# Designing a minibinder for a gamma-glutamylcyclotransferase family protein

A tryptophan on a loop marks one edge of the binding site on this gamma-glutamylcyclotransferase family protein from an Aquificota bacterium. Beside it, helices present a mixture of hydrophobic and charged side chains to a 79-residue, two-helix binder. Every structure and change in binding described here is predicted, not measured.

Target sequence: MKKKTRSERNYGNGSTPTWKPSEILLFIYGTLLPGERGHHLLLKLQAQPKGPASLDQHCLYLFLPGDYPMAFPGAGKVKGEIWAIPPEALLVLDIYEGVHEGIYERLRLQVETPQGQTEAWVYRATPQAMEDLKDKLRRVSGNDWRTWRRETTF

Starting binder: MKTKKEKREEKKKEEEKKEDKIFNKLLKKAREFLEAVASGGSSEELRKIEEEMKKLKDEFMEVVKDLDSIWLKFVQAMD

The predicted pose of the binder on its target:
Amino acid sequence: MKKKTRSERNYGNGSTPTWKPSEILLFIYGTLLPGERGHHLLLKLQAQPKGPASLDQHCLYLFLPGDYPMAFPGAGKVKGEIWAIPPEALLVLDIYEGVHEGIYERLRLQVETPQGQTEAWVYRATPQAMEDLKDKLRRVSGNDWRTWRRETTF
Amino acid sequence: MKTKKEKREEKKKEEEKKEDKIFNKLLKKAREFLEAVASGGSSEELRKIEEEMKKLKDEFMEVVKDLDSIWLKFVQAMD
Repeated sequence: MKKKTRSERNYGNGSTPTWKPSEILLFIYGTLLPGERGHHLLLKLQAQPKGPASLDQHCLYLFLPGDYPMAFPGAGKVKGEIWAIPPEALLVLDIYEGVHEGIYERLRLQVETPQGQTEAWVYRATPQAMEDLKDKLRRVSGNDWRTWRRETTF
Repeated sequence: MKTKKEKREEKKKEEEKKEDKIFNKLLKKAREFLEAVASGGSSEELRKIEEEMKKLKDEFMEVVKDLDSIWLKFVQAMD
């Protein structure tokens, strides 16, 4: 009969968790994109790029005072990217996106990729934010934030 | 001797270090929250973690205000 030695026992206070972070998909189209002012947050999350994507039945609007885009339902297709993030990132990104302040809402939507449709989390403007800000919004032609910014920056 | 551009870059780097520190604390607390939920943590345990996250949110908002955040401009526009 073998007796387990002390060195073979696991006494850690933080014993192996019963859950594992699973990869979740986030569709981004604005300040979190590479080269934009919020992208460093994705780098801190060690987010992994999963390729180009688009969000059908949405249009993109510039919030002029903040110089950032807001997607909202409409007859268009918003260009962006899918990134894989850990699930706890949603709690922190909700803060960055002002979900509790009623700026953006977070929901799962179908996005188009070169490999077909996939489900991803999306931050888009709330209906209340669109109504409250309507006089300070401009349509982003082409529904493509980075292209629009580069063409309008000088 | 430092130019105006160099001084702005140094201030920006210092503010980014503050943001990094708070962001990492938030991420750690968010992870702790999800782990507690997954392991069946009590309502009191979850509430305490949420209170700590709220304090970190307030600190993050102060740093983000200095970096001309999405939120600050939105809040100002609502006035």

Each candidate is made from, and compared with, the working design, meaning the best so far.

## The first helix near the target's Glu88

Is A30V positive, negative or null for predicted affinity? Strongly negative. The binder's Ala30 sits against the target's Glu88 and Leu91, and with valine the model cannot place the binder reliably. The spot probably lacks room for a branched side chain.

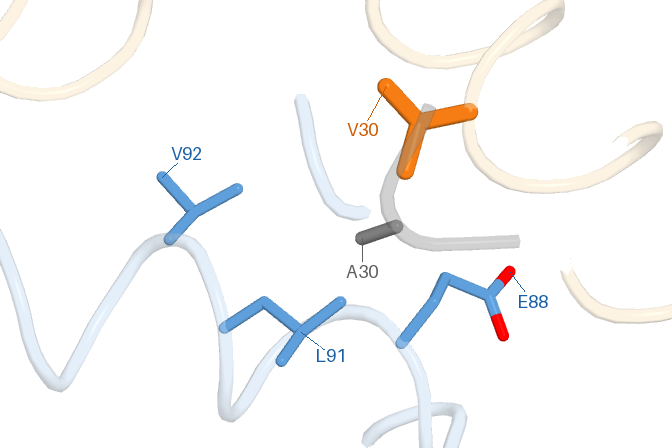
A30V near the target's Glu88, Leu91 and Val92, with the old side chain gray, the new one orange and target residues blue. Dashes in these pictures mark polar contacts in a single prediction; the text follows the consensus of the predictions, so the two can differ.

Do A30L, L67G and I70P together hurt predicted binding? Yes, and the binding mode becomes uncertain. Leucine may crowd the alanine's spot, while glycine and proline both tend to destabilize helices. The binder's Leu67 has no steady partner, but its Ile70 touches the target's Tyr68 and Tyr96 and makes a backbone hydrogen bond to Tyr68. Any of the replacements could be responsible.

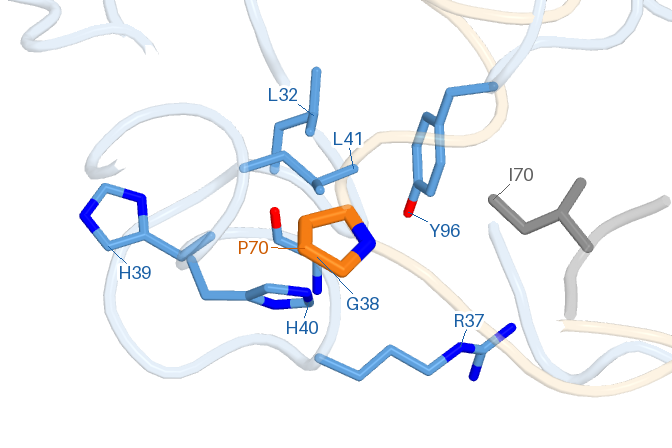
I70P, overlaid on the earlier pose, near the target's Arg37, His40 and Tyr96.

Is the L34V candidate expected to hold the target as well as before? Yes, about as well. The binder's Leu34 reaches the target's Trp19, Pro87, Glu88 and Leu91, whereas the shorter valine keeps only Glu88. A new hydrogen bond from the binder's Asn24 to the target's Lys44 may compensate. The starting binder remains the working design.

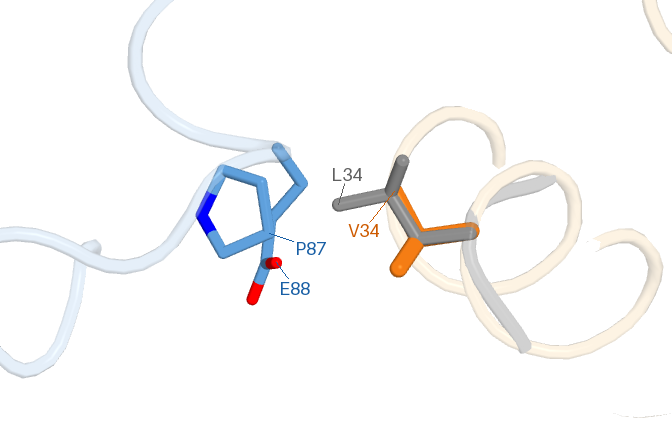
L34V beside the target's Pro87 and Glu88, with the old binder overlaid on the new pose.

## The far end of the second helix and its partners

Might L34F, K73L and F74V loosen the modelled hold? Yes, the hold is reduced. The binder's Phe34 keeps the leucine's partners except Trp19, and its Leu73 keeps the target's Pro65 but loses Gly66. Its Val74 retains the target's Ile103 and trades Ala129 and Leu133 for Phe63. The binder's Ile70 also loses its backbone hydrogen bond. Thinner hydrophobic coverage may outweigh the gains, which include the bond to the target's Lys44 again.

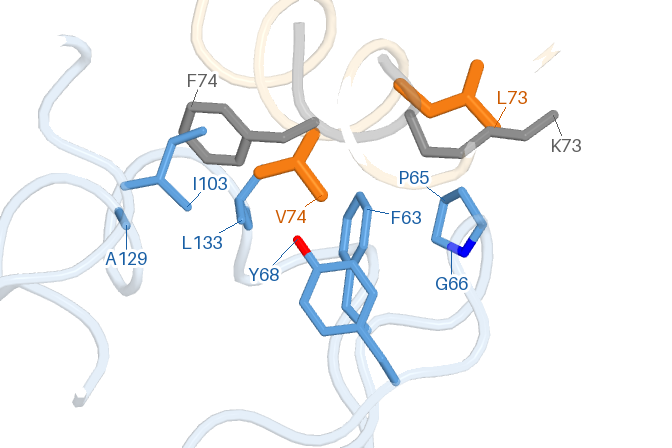
F74V and K73L near the target's Phe63, Pro65, Ile103 and Leu133.

True or false: A30L, I70L and Q76K would cost predicted binding. True, a great deal, and no dependable complex emerges. The binder's Gln76 has no steady partner, and I70L reshapes a side chain lying against the target's tyrosines. Crowding at binder position 30 is plausible, though not isolated here.

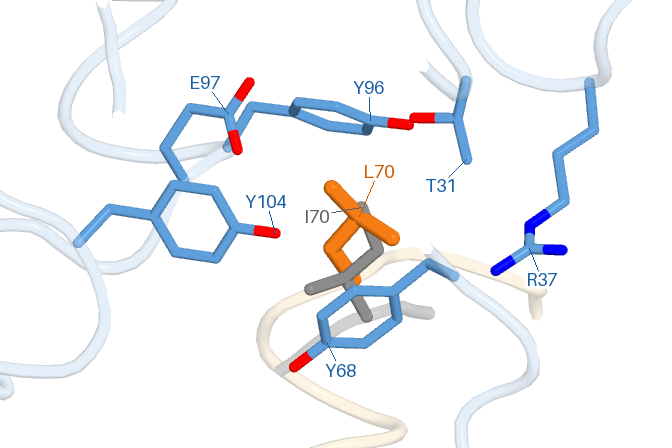
I70L near the target's Arg37, Tyr68 and Tyr96.

How do F33Y and W71I rate for predicted affinity? Negative. Binder position 33 only grazes the target's Leu91 with either ring. The binder's Trp71 lies against the target's Ile95, Tyr96 and Glu101, but isoleucine finds no steady partner, perhaps for lack of reach. The binder shifts, losing its contacts from Ile70 to the target's Tyr68 and from Lys73 to Gly66.

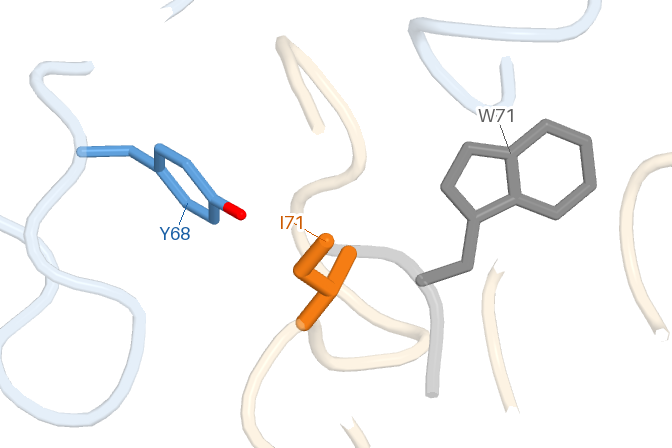
W71I near the target's Tyr68, with the old binder overlaid on the new pose.

Do E19N and K73R harm computed binding? Yes, and the binder's position becomes unclear. Its Glu19 hydrogen-bonds to the target's His40, which the shorter asparagine may not reach. Arginine keeps the charge of the binder's Lys73 but brings a broader tip to the target's Pro65 and Gly66. The two effects cannot be separated.

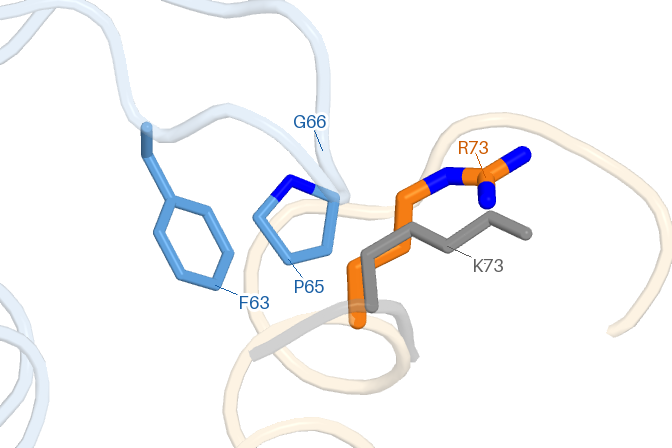
K73R near the target's Phe63, Pro65 and Gly66.

With F33Y, D68L and W71Y, is the binder predicted to hold on as well? Yes, and even better. Its Tyr33 still only brushes the target's Leu91, while position 68 moves from skimming Arg37 to touching Gly66. The binder shifts and sheds the same contacts as with W71I. This time, however, its Tyr71 rests against the target's Arg37 and Asp67 and hydrogen-bonds to Asp67. A ring with a hydroxyl seems suited to this charged pair, though no replacement earns sole credit. All three enter the working design.

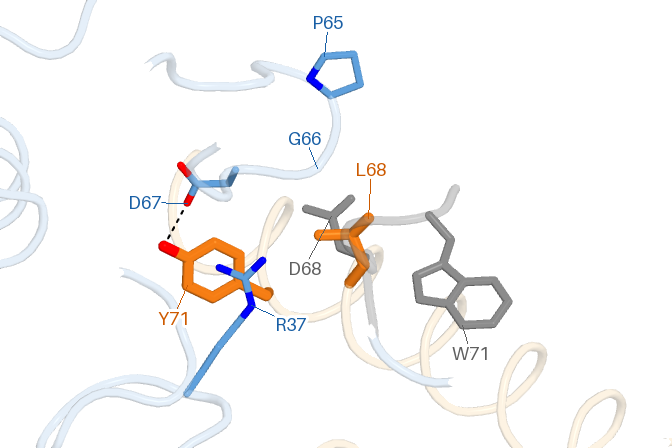
W71Y and D68L near the target's Arg37, Gly66 and Asp67, with the old binder overlaid on the new pose.

Would M53Q and Y71D reduce the predicted hold? Yes, severely, leaving no trustworthy arrangement. The binder's Met53 has only marginal contact with the target's Leu91. At binder position 71, aspartate removes the ring and brings a negative charge toward the target's Asp67, which may repel it.

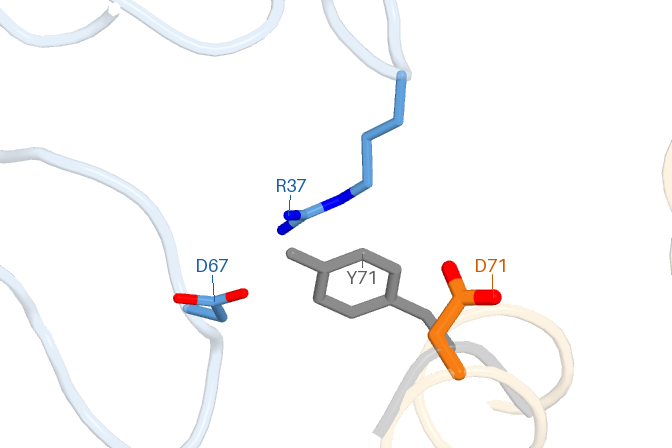
Y71D, overlaid on the earlier pose, beside the target's Arg37 and Asp67.

## Around the target's Lys44 and Val92

True or false: D20Q and L72M would give up predicted binding. True, and the loss is large. The binder's Gln20 keeps the aspartate's contact with the target's Lys44 and adds His40. Its Met72 settles against the target's Pro65 and Gly66, where leucine only skims Pro65 and Asp67. Meanwhile its Tyr71 loses Asp67, hydrogen bond included. These contacts do not readily explain so large a drop.

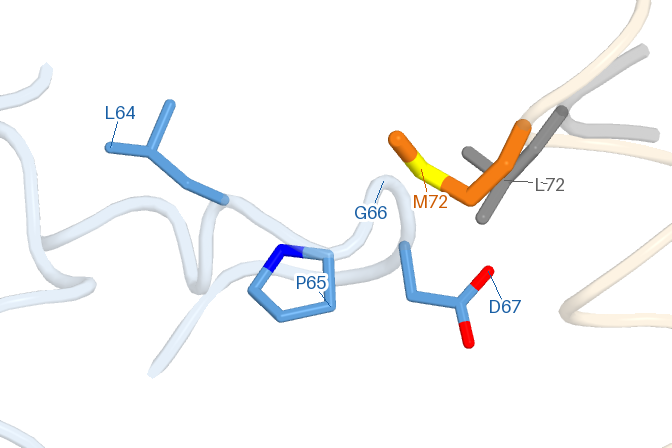
L72M near the target's Leu64, Pro65, Gly66 and Asp67.

Are F23D and Y71D positive, negative or null for modelled affinity? Strongly negative, with no reliable placement. The binder's Phe23 nestles among the target's Leu41, Lys44, Leu45 and Val92, a largely hydrophobic patch where burying a charge should be costly. Y71D again removes the tyrosine, so the blame cannot be divided.

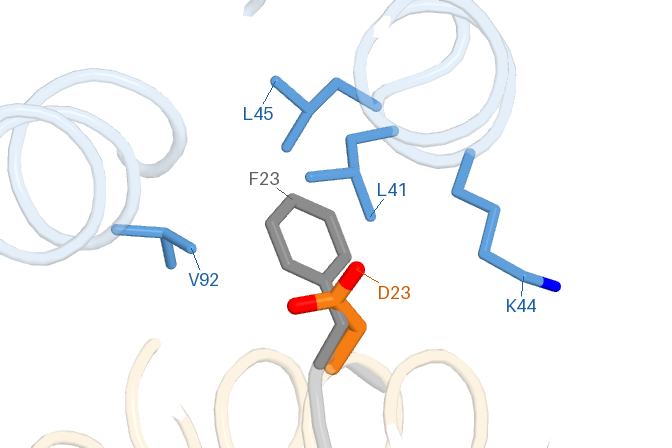
F23D, overlaid on the earlier pose, among the target's Leu41, Lys44, Leu45 and Val92.

Does D20G hurt predicted binding? No, it is essentially unchanged, and the working design stays. The binder's Asp20 leans on the target's Lys44, while glycine only grazes His40, Leu41 and Lys44, so this side chain appears dispensable. The binder's Tyr71 loses the target's Asp67 here too, suggesting that this loss alone does not explain the result for D20Q and L72M.

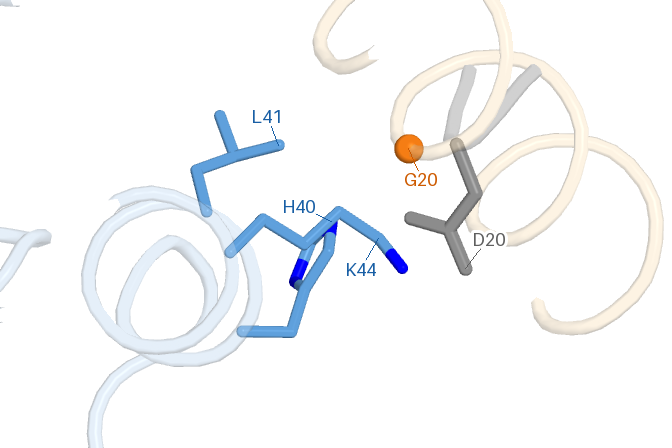
D20G near the target's His40, Leu41 and Lys44.

Is the candidate with N24H, L26V and R31N expected to grip as well? No, far less well, and its position is uncertain. The binder's Asn24 only skims the target's Lys44, but its Leu26 covers Val92 and Ile95, and its Arg31 forms a salt bridge with Glu88. Shortening the leucine and removing the positive charge could each contribute.

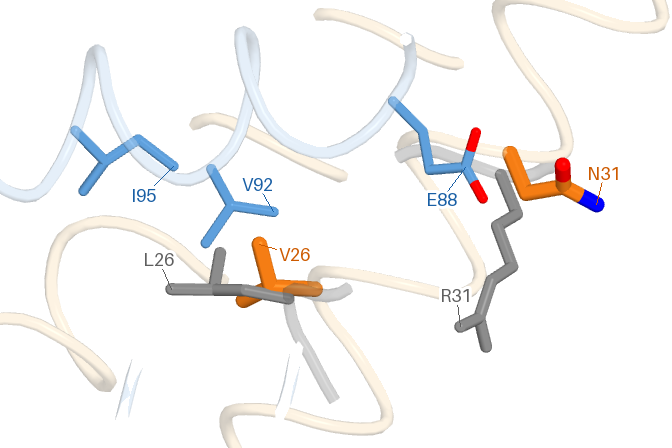
L26V and R31N near the target's Glu88, Val92 and Ile95.

## The middle of the binder and the target's N-terminal region

Might K54N weaken the computed hold? No, the hold becomes firmer. Neither lysine nor asparagine has a steady target contact at this second-helix position. Elsewhere, the binder's Glu19, Leu27 and Val64 gain packing against the target's His40, Glu88 and Tyr96 respectively, while its Lys57 loses a salt bridge to Glu101. The benefit looks indirect, perhaps from removing positive charge near the target's basic N-terminus. K54N joins the working design.

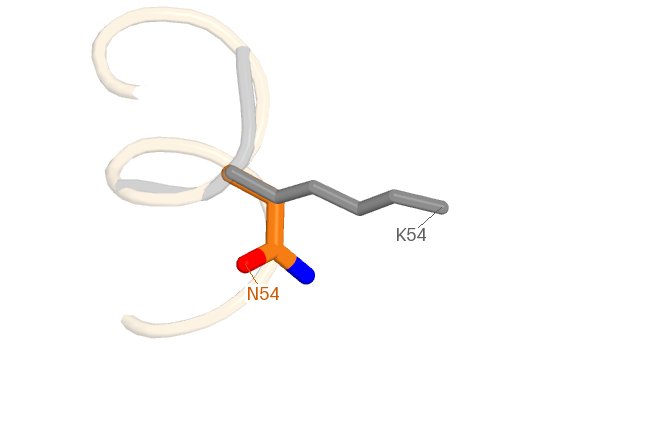
K54N, with the old binder overlaid on the new pose and no target residue close enough to draw.

True or false: K57D and L68D would cost predicted binding. False; the candidate gains binding. The binder's Asp57 keeps the lysine's contact with the target's Ile95 and adds a salt bridge to Arg6. Its Asp68, restoring the starting residue, forms a salt bridge with the target's Arg37, which leucine by now only brushes. Both replacements pair an acid with an arginine, a likely reason for their joint gain, and both are carried forward.

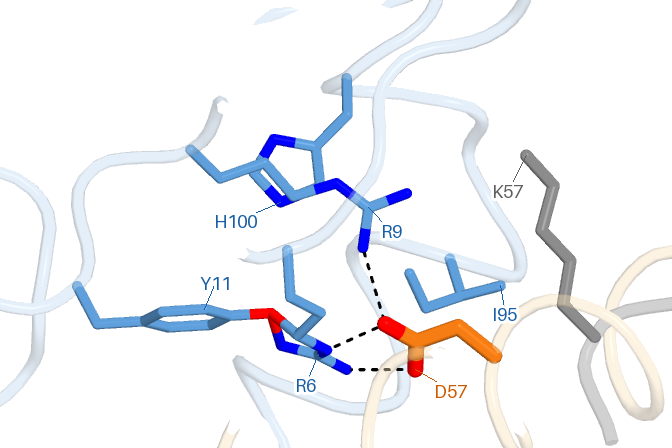
K57D near the target's Arg6, Arg9 and Ile95.

How does G41A rate for predicted affinity? Strongly negative. This position lies in the binder's connecting loop, with no steady target contact before or after. The binder's Phe60 and Met61 lose the target's Tyr96 and Glu101 respectively, while its Leu27 gains Ala89. Glycine may permit a turn that alanine strains, changing how the helices sit.

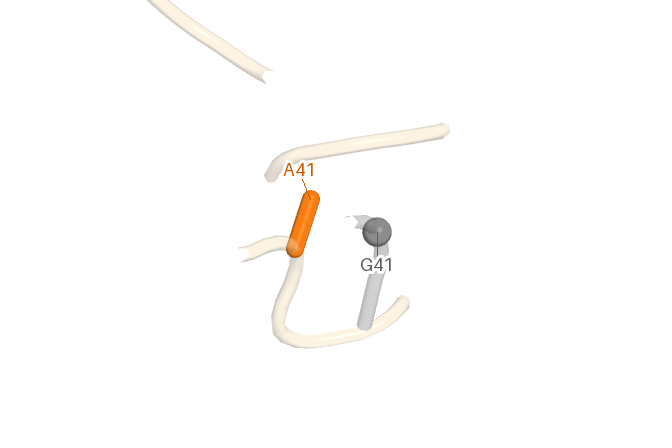
G41A, with no target residue close enough to draw.

Do A30L and N54K hurt modelled binding? Yes, greatly, and the model finds no convincing placement. Leucine again adds bulk against the target's Glu88 and Leu91. The binder's Asn54 now touches the target's Thr5, and restoring lysine undoes an earlier gain. Both may contribute.

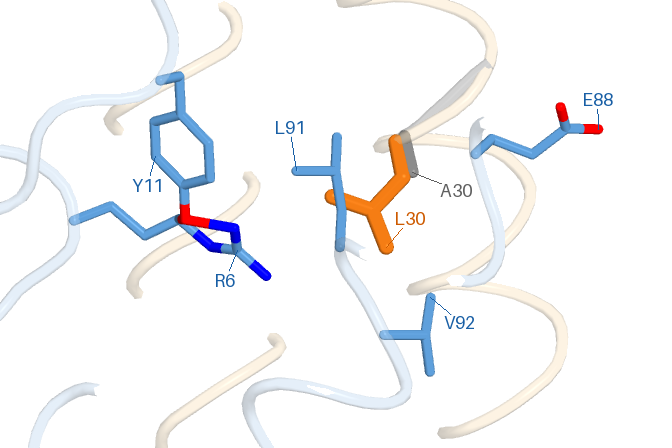
A30L, overlaid on the earlier pose, near the target's Glu88, Leu91 and Val92.

## What the target asks of a binder

The best design carries F33Y, K54N, K57D and W71Y. It has a confidently modelled interface and is predicted to bind far better than the start.

Its sequence: MKTKKEKREEKKKEEEKKEDKIFNKLLKKAREYLEAVASGGSSEELRKIEEEMNKLDDEFMEVVKDLDSIYLKFVQAMD

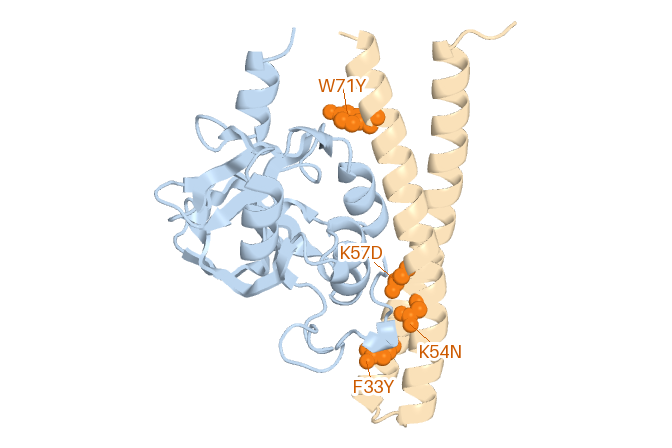
The final complex, with the target pale blue, the binder pale orange and side chains that differ from the start as orange spheres.

The predictions favor a hydrophobic center, with the binder's Phe23, Leu26, Leu27 and Phe60 gathered around the target's Val92, and a small alanine at binder position 30 against Glu88 and Leu91. The binder's Leu34 reaches the target's Trp19, although valine serves about as well.

Around that center, they favor complementary charges. The binder's Arg31 and Lys65 pair with the target's Glu88 and Glu101, and its Asp57, Asp58 and Asp68 with Arg6, Lys3 and Arg37. Tyrosine at binder position 71 suits the target's Arg37 and Asp67, neutral asparagine is preferred to lysine at 54, and the binder's loop does better with Gly41.

The clearest things to avoid are valine at binder position 30 and alanine at 41. Leucine at 30, proline at 70 and aspartate at 23 or 71 also look unfavorable, though each appears only alongside other replacements.